Scientist: Which surface of this bacterial nitroreductase does the antibody Fv cover?

Colleague: The N-terminal helix and nearby loops and helices, where exposed tryptophans and prolines lie among basic side chains. The structures and all changes in binding come from prediction, not measurement.

Scientist: Here is the target: MTAIGWNQKTIEEFHAKQGRGVGPWRDNLLLLTAKGVKSGDEITTPLVFRKDGDHYVVVASKGGAPHHPQWLHNLEANPIVEIELAKDGGTETFKAKAKPIMSGPERDRLYEHLSEVWPGFRDYQQRTERTIPVVVLERVPG

And the starting Fv, our first baseline: VH: EVQLVESGGGLVQPGGSLRLSCAASEINFEYDLLRWVRQAPGKGLEWVSDILDSEITSYADSVKGRFSISRDNSKNTMYLQMSDLRAEDTAVYYCARAPYMDVYKLPVWGQGTTVTVSS VL: DIQMTQSPASLSASVGDRVTISCQASQDIDYDLNWYQHKPGRAPKLLIFDADYLYTGVPSRFSGSGSGTHFTLTISSLQPEDIATYYCLQDYSEPPTFGGGTKVEIK

Predicted structure:
Amino acid sequence: MTAIGWNQKTIEEFHAKQGRGVGPWRDNLLLLTAKGVKSGDEITTPLVFRKDGDHYVVVASKGGAPHHPQWLHNLEANPIVEIELAKDGGTETFKAKAKPIMSGPERDRLYEHLSEVWPGFRDYQQRTERTIPVVVLERVPG
Amino acid sequence: EVQLVESGGGLVQPGGSLRLSCAASEINFEYDLLRWVRQAPGKGLEWVSDILDSEITSYADSVKGRFSISRDNSKNTMYLQMSDLRAEDTAVYYCARAPYMDVYKLPVWGQGTTVTVSS
Amino acid sequence: DIQMTQSPASLSASVGDRVTISCQASQDIDYDLNWYQHKPGRAPKLLIFDADYLYTGVPSRFSGSGSGTHFTLTISSLQPEDIATYYCLQDYSEPPTFGGGTKVEIK
Repeated sequence: MTAIGWNQKTIEEFHAKQGRGVGPWRDNLLLLTAKGVKSGDEITTPLVFRKDGDHYVVVASKGGAPHHPQWLHNLEANPIVEIELAKDGGTETFKAKAKPIMSGPERDRLYEHLSEVWPGFRDYQQRTERTIPVVVLERVPG
Repeated sequence: EVQLVESGGGLVQPGGSLRLSCAASEINFEYDLLRWVRQAPGKGLEWVSDILDSEITSYADSVKGRFSISRDNSKNTMYLQMSDLRAEDTAVYYCARAPYMDVYKLPVWGQGTTVTVSS
Repeated sequence: DIQMTQSPASLSASVGDRVTISCQASQDIDYDLNWYQHKPGRAPKLLIFDADYLYTGVPSRFSGSGSGTHFTLTISSLQPEDIATYYCLQDYSEPPTFGGGTKVEIK
């Protein structure tokens, strides 16, 4: 999830609380940092996530908006991203390879998997004709 | 259909205080972004404040330190506590909501409540 | 802050005319622009969201276009009930900012 105009406030709260109890998302946020395709700057987006096996999964919902979020385009251009999430008494930061799944049975399975953590995702999909992509994040060494 | 009803407007002297309320009929208000927008006489629309939850709030520079936004999800109500009111705060105040923090739409607005700051 | 510049500030047109209102953002805001219709004494009404999608129940004579920094609202055939002030709003970044408005009148 990305709240339009609220990313900075949410990131500040995430850091103040070490990724726990952040707004209505509670403990279910990570920060994804990707290189902007237009600016070249690193852009950080707070996203609802769920673990699936050894991977982390997020969705490109943009609250059910009919256009894909900019961060999806950024990671398509530069799929090595940085992830920050709560671990132990603080946070952990690591690099991950982002793999978008745009449609199909695996997308459907993972979207439902995430909807168990944030039921609003089901409502978002109903609001738009686009198939909301999921993104699989696989930790990479170093 | 969800309706938003603002209340609490009125005539107040400069330096005074008012508390505006915005009530909704929908029980799942908890996940909504809530917004105050105002329109001074003869002026355009101006954003005033947003709230995601009690700890994630935002204010226009013109009201920072004087206005405080809050919400009570058990009552499906948002509040705007206004203090140190000035003549330039005279406006119709609208509340708006974005269901599930879908701020790019904001399809639900109230009819407005009028605040007049005058001696 | 992102500045939203609307033009024209006002216009007058005949019933049936095609009307175009523009909105310019001071930086790239992707598709994060909404159009609102506001009549005095009434709640603002959402017309177009995410730059170019028509909100449910809005007449099909309204359309939006653009992305990035330049956006337009078009009324294909102006009707008497379209007398209002029209505002663009960006919600790309804080603070959310409105354009200055465009007052539309019938000749």

Numbering is sequential along each chain, and residues without VH or VL are the target's. What about VH Tyr31 to Phe, Ile51 to Leu and Glu55 to Tyr, with VL Phe49 to Trp?

Colleague: The predicted effect is neutral. The pose shifts, and in CDR-H1, VH Phe31 trades Trp118 for Gly23. VH Tyr55 gives up a salt bridge to Lys17 but escapes Glu13's like charge, changes that may cancel.

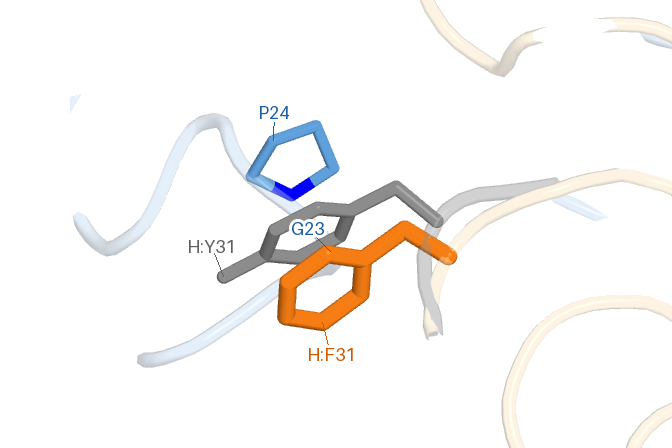
VH Tyr31 to Phe near Gly23 and Pro24, with the old binder laid onto the new pose, old side chain gray, new orange and target residues blue. Dashes in these pictures mark polar contacts in a single prediction; the text follows the consensus of the predictions, so the two can differ.

Scientist: And VH Glu55 to Gln, Pro99 to Met and Tyr100 to Asp, with VL Asp91 to Glu?

Colleague: It ties with the baseline in silico. In CDR-H3, VH Asp100 replaces packing against Gly120 and Tyr124 with a salt bridge to Arg127, perhaps an even exchange. VH Gln55 hydrogen-bonds to Lys17, while VL Glu91 only grazes Gly5.

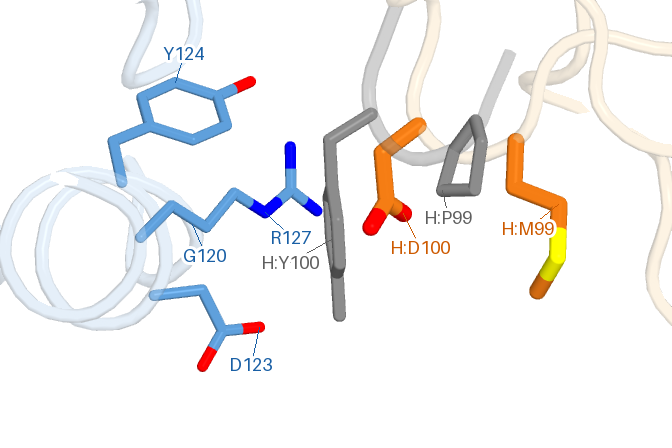
VH Tyr100 to Asp and Pro99 to Met near Tyr124 and Arg127.

Scientist: What do VH Asp50 to Phe and Pro99 to Trp do?

Colleague: Their predicted effect is negative. The rings rest against Trp6 and Arg127 respectively, but salt bridges from VH Asp102 to Arg127 and VL Asp30 to Lys62 disappear. The added bulk may disturb these pairings.

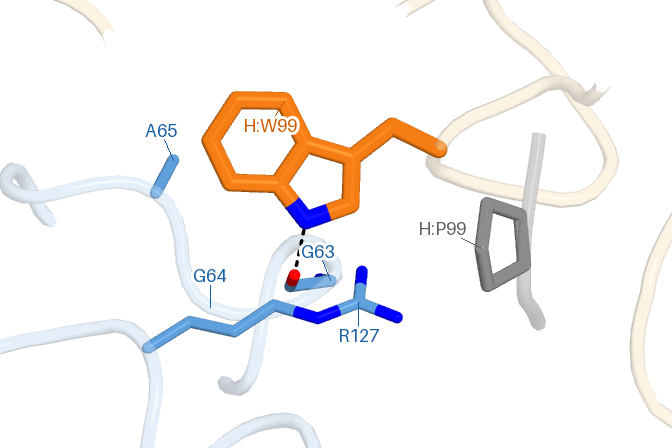
VH Pro99 to Trp near Arg127, with the old binder laid onto the new pose.

Scientist: Take VH Ile56 to Asp and Ser58 to Thr, with VL Tyr53 to Leu.

Colleague: That underperforms badly in silico, with no reliable pose. In the baseline, CDR-H2's VH Ile56 lies against Glu13, which could repel an aspartate, and CDR-L2's VL Tyr53 covers Pro66 and His67.

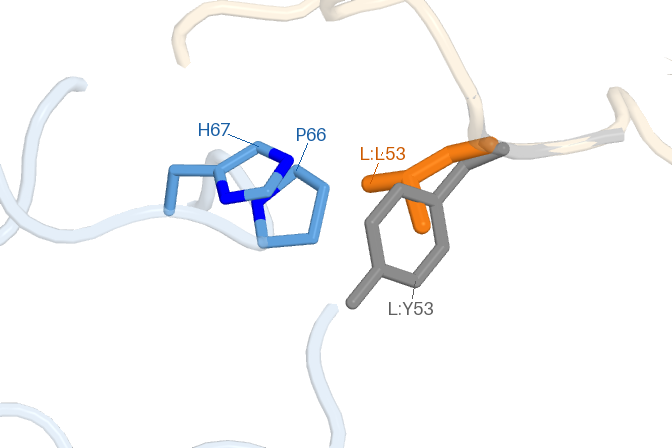
VL Tyr53 to Leu near Pro66 and His67, laid onto the earlier pose.

Scientist: How about VH Leu33 to Met and Tyr100 to Asp, with VL Ser93 to Tyr?

Colleague: Predicted binding is essentially unchanged. VH Met33 loses hold of Trp6, and VH Asp100 only brushes Tyr124 and Arg127. In CDR-L3, VL Tyr93 gains packing against Ile4, possibly compensating.

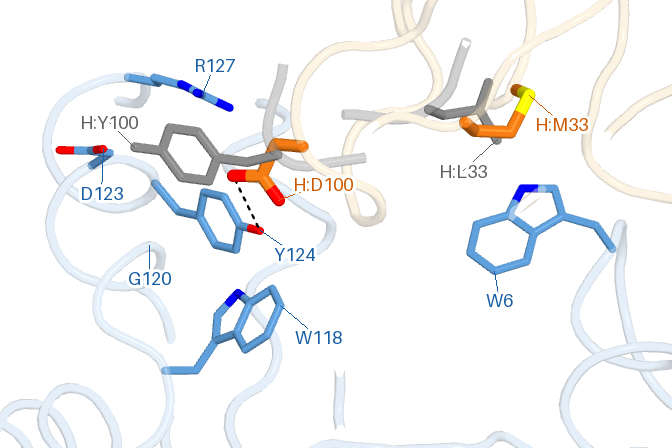
VH Tyr100 to Asp and Leu33 to Met near Trp6, Tyr124 and Arg127.

Scientist: Suppose we combine VH Leu52 to Phe, Asp53 to Glu and Met101 to Phe with VL Tyr31 to Ile.

Colleague: The predicted effect is strongly negative, and the pose is uncertain. The original residues touch Trp6, Gly23, Trp25 and His67, respectively. Rigid rings may fit poorly beside those tryptophans, but no mutation is isolated.

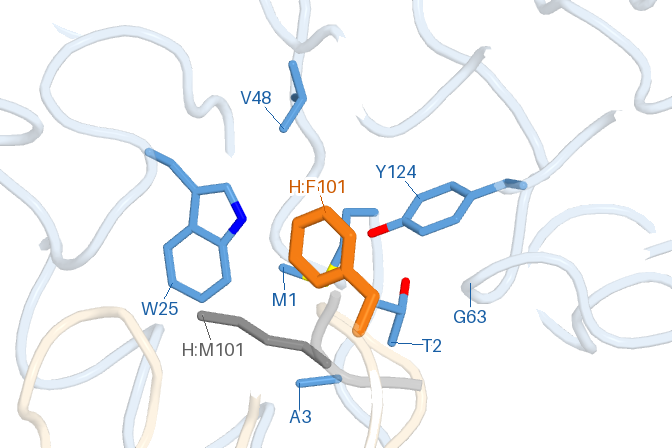
VH Met101 to Phe near Trp25 and Tyr124, laid onto the earlier pose.

Scientist: And VH Leu52, Asp102 and Val103, each to Glu?

Colleague: This design falls far below the baseline in silico, without a dependable pose. VH Leu52 normally meets Trp6 and VH Val103 skims Ile4, so desolvating carboxylates there could be costly. Lengthening VH Asp102 might also upset its bridge to Arg127.

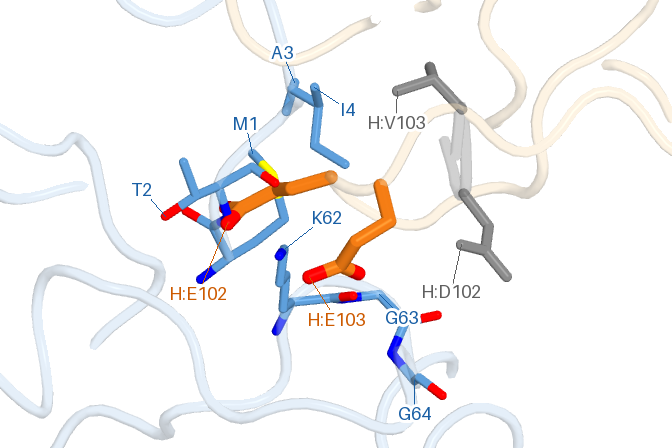
VH Asp102 to Glu and Val103 to Glu near Ile4 and Lys62, laid onto the earlier pose.

Scientist: What about VH Asp53 to Phe with VL Tyr53 to Phe?

Colleague: The pair underperforms in silico. VH Phe53 adds Pro24 to its Gly23 contact, but neighboring VH Leu52 leaves Trp6. VL Phe53 keeps Pro66 and loses His67. The losses apparently outweigh the gains.

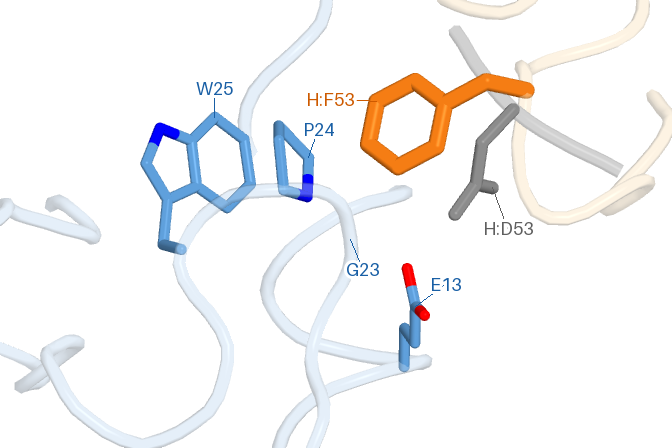
VH Asp53 to Phe near Gly23 and Pro24.

Scientist: And VH Asp50 to Glu with VL Asp50 to Ser?

Colleague: Here the predicted effect is negative. VH positions 50 and 52 both lose their packing against Trp6. In CDR-L2, VL Ser50 makes a backbone hydrogen bond to His67 but has no charge to pair with Lys62, which also loses VL Asp30.

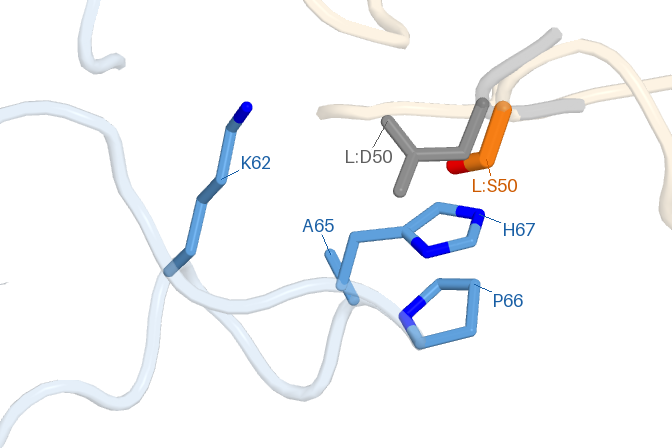
VL Asp50 to Ser near Lys62, Pro66 and His67.

Scientist: How do VL Asp30 to His and Tyr53 to Asn fare?

Colleague: They underperform in silico, and no pose is trustworthy. The mutations remove a CDR-L1 partner for Lys62 and the ring over Pro66 and His67, though their separate costs are unknown.

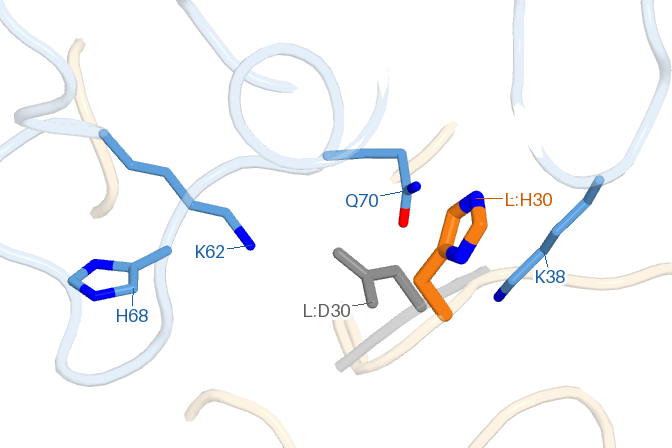
VL Asp30 to His near Lys38 and Lys62, laid onto the earlier pose.

Scientist: Consider VH Ala98 to Val and Tyr100 to Leu, with VL Asp91 to Glu and Glu94 to Leu.

Colleague: The predicted effect is positive, making this the baseline. VH Leu100 leaves Gly120 and Tyr124 for Met1, Ala3, Trp6 and Trp25, and hydrogen-bonds to Thr2 through the backbone. VL Glu91 adds a backbone bond to Ile4, and VL Leu94 packs against Gly5 and Lys9, which the glutamate hardly reached. VH Val98 makes no lasting contact. Gripping the N-terminus plausibly outweighs losing VL Asp30's bridge to Lys62.

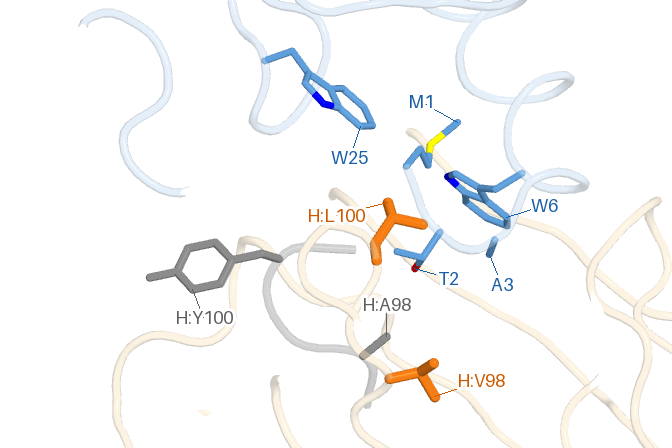
VH Tyr100 to Leu and Ala98 to Val near Thr2, Trp6 and Trp25, with the old binder laid onto the new pose.

Scientist: What about VH Tyr31 to Asn, Glu55 to Ser and Leu100 to Phe?

Colleague: That outperforms the baseline in silico and replaces it. VH Asn31 keeps Pro24, while VH Ser55 sheds both the Glu13 repulsion and the Lys17 bridge. VH Phe100 stays against Trp6 and Trp25, suitable partners for a ring, but loses the N-terminal contacts. The contacts don't clearly explain the gain.

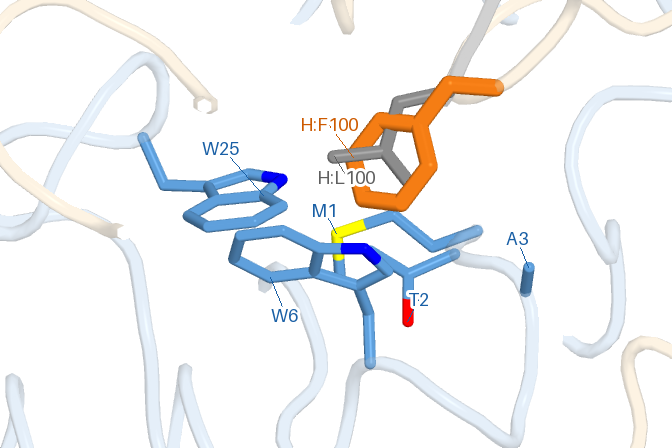
VH Leu100 to Phe near Trp6 and Trp25.

Scientist: And VL Tyr53 to Met with Tyr92 to Leu?

Colleague: Together they have a negative predicted effect. VL Met53 sits closer against Pro66, but VL Leu92 loses the tyrosine's packing with Ile4 and backbone bond to Gly5, possibly loosening CDR-L3's hold.

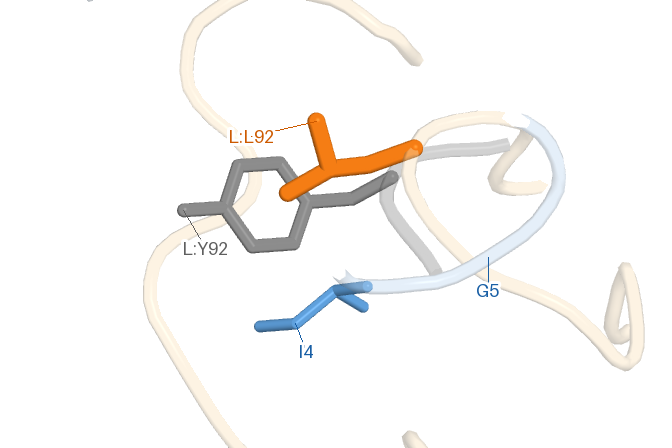
VL Tyr92 to Leu near Ile4 and Gly5.

Scientist: What happens with VH Leu33 to Gln and Leu52 to Tyr, plus VL Ser93 to Phe?

Colleague: It underperforms by a wide margin in silico. VH Gln33 still meets Trp6, and VL Phe93 remains peripheral. VH Leu52 spans Trp6, Pro24 and Trp25, whereas the tyrosine keeps only Trp25, suggesting a poorer fit. VH Asp53 also ends up near the like-charged Glu13.

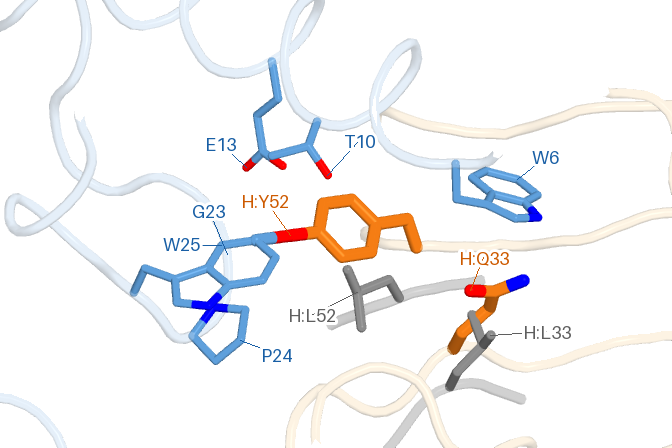
VH Leu52 to Tyr and Leu33 to Gln near Trp6, Pro24 and Trp25.

Scientist: And VH Asp102 to Asn with Val103 to Ile?

Colleague: The predicted effect is positive, so both are kept. VH Asn102 exchanges the Arg127 bridge for a hydrogen bond to Asp123, an acid that probably suits a neutral amide. The larger VH Ile103 reaches Thr2 and retains its backbone bond to Gly63. VH Phe100 regains Met1 and Thr2, and VH Asp53 pairs with Arg26.

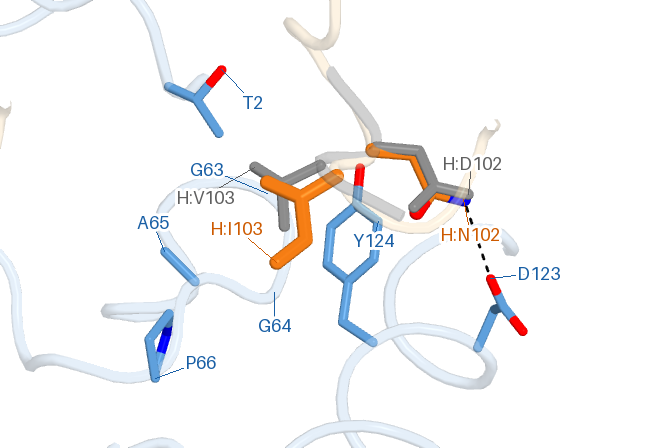
VH Val103 to Ile and Asp102 to Asn near Thr2, Gly63 and Asp123.

Scientist: Which design is best overall?

Colleague: That one, which far outperforms the start in silico and has a confidently predicted interface: VH: EVQLVESGGGLVQPGGSLRLSCAASEINFENDLLRWVRQAPGKGLEWVSDILDSSITSYADSVKGRFSISRDNSKNTMYLQMSDLRAEDTAVYYCARVPFMNIYKLPVWGQGTTVTVSS VL: DIQMTQSPASLSASVGDRVTISCQASQDIDYDLNWYQHKPGRAPKLLIFDADYLYTGVPSRFSGSGSGTHFTLTISSLQPEDIATYYCLQEYSLPPTFGGGTKVEIK

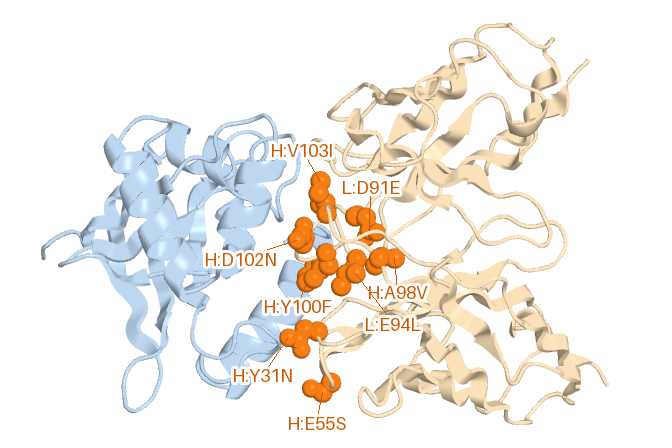
The final complex, target pale blue and binder pale orange, with side chains that differ from the start as orange spheres.

Scientist: So what does this target want?

Colleague: The predictions favor a hydrophobic center: leucine at VH 52 and leucine or phenylalanine at VH 100 against Trp6 and Trp25, with VH Met101 alongside. VH Ile103 and VL Leu94 pack along the N-terminal stretch, whose backbone is held by VH Phe100, VL Glu91 and VL Tyr92. Acids serve the basic rim, with VL Asp32 and Asp50 at Lys62, VL Asp28 at Lys38 and VH Asp53 at Arg26. Near Glu13 and Asp123, neutral residues appear preferable.

Because mutations come in groups, individual blame is tentative. Still, the predictions argue against rings or charge at VH 52, larger residues at VH 50, an acid at VH 56, and replacing VL Asp50, VL Tyr53 or VL Tyr92.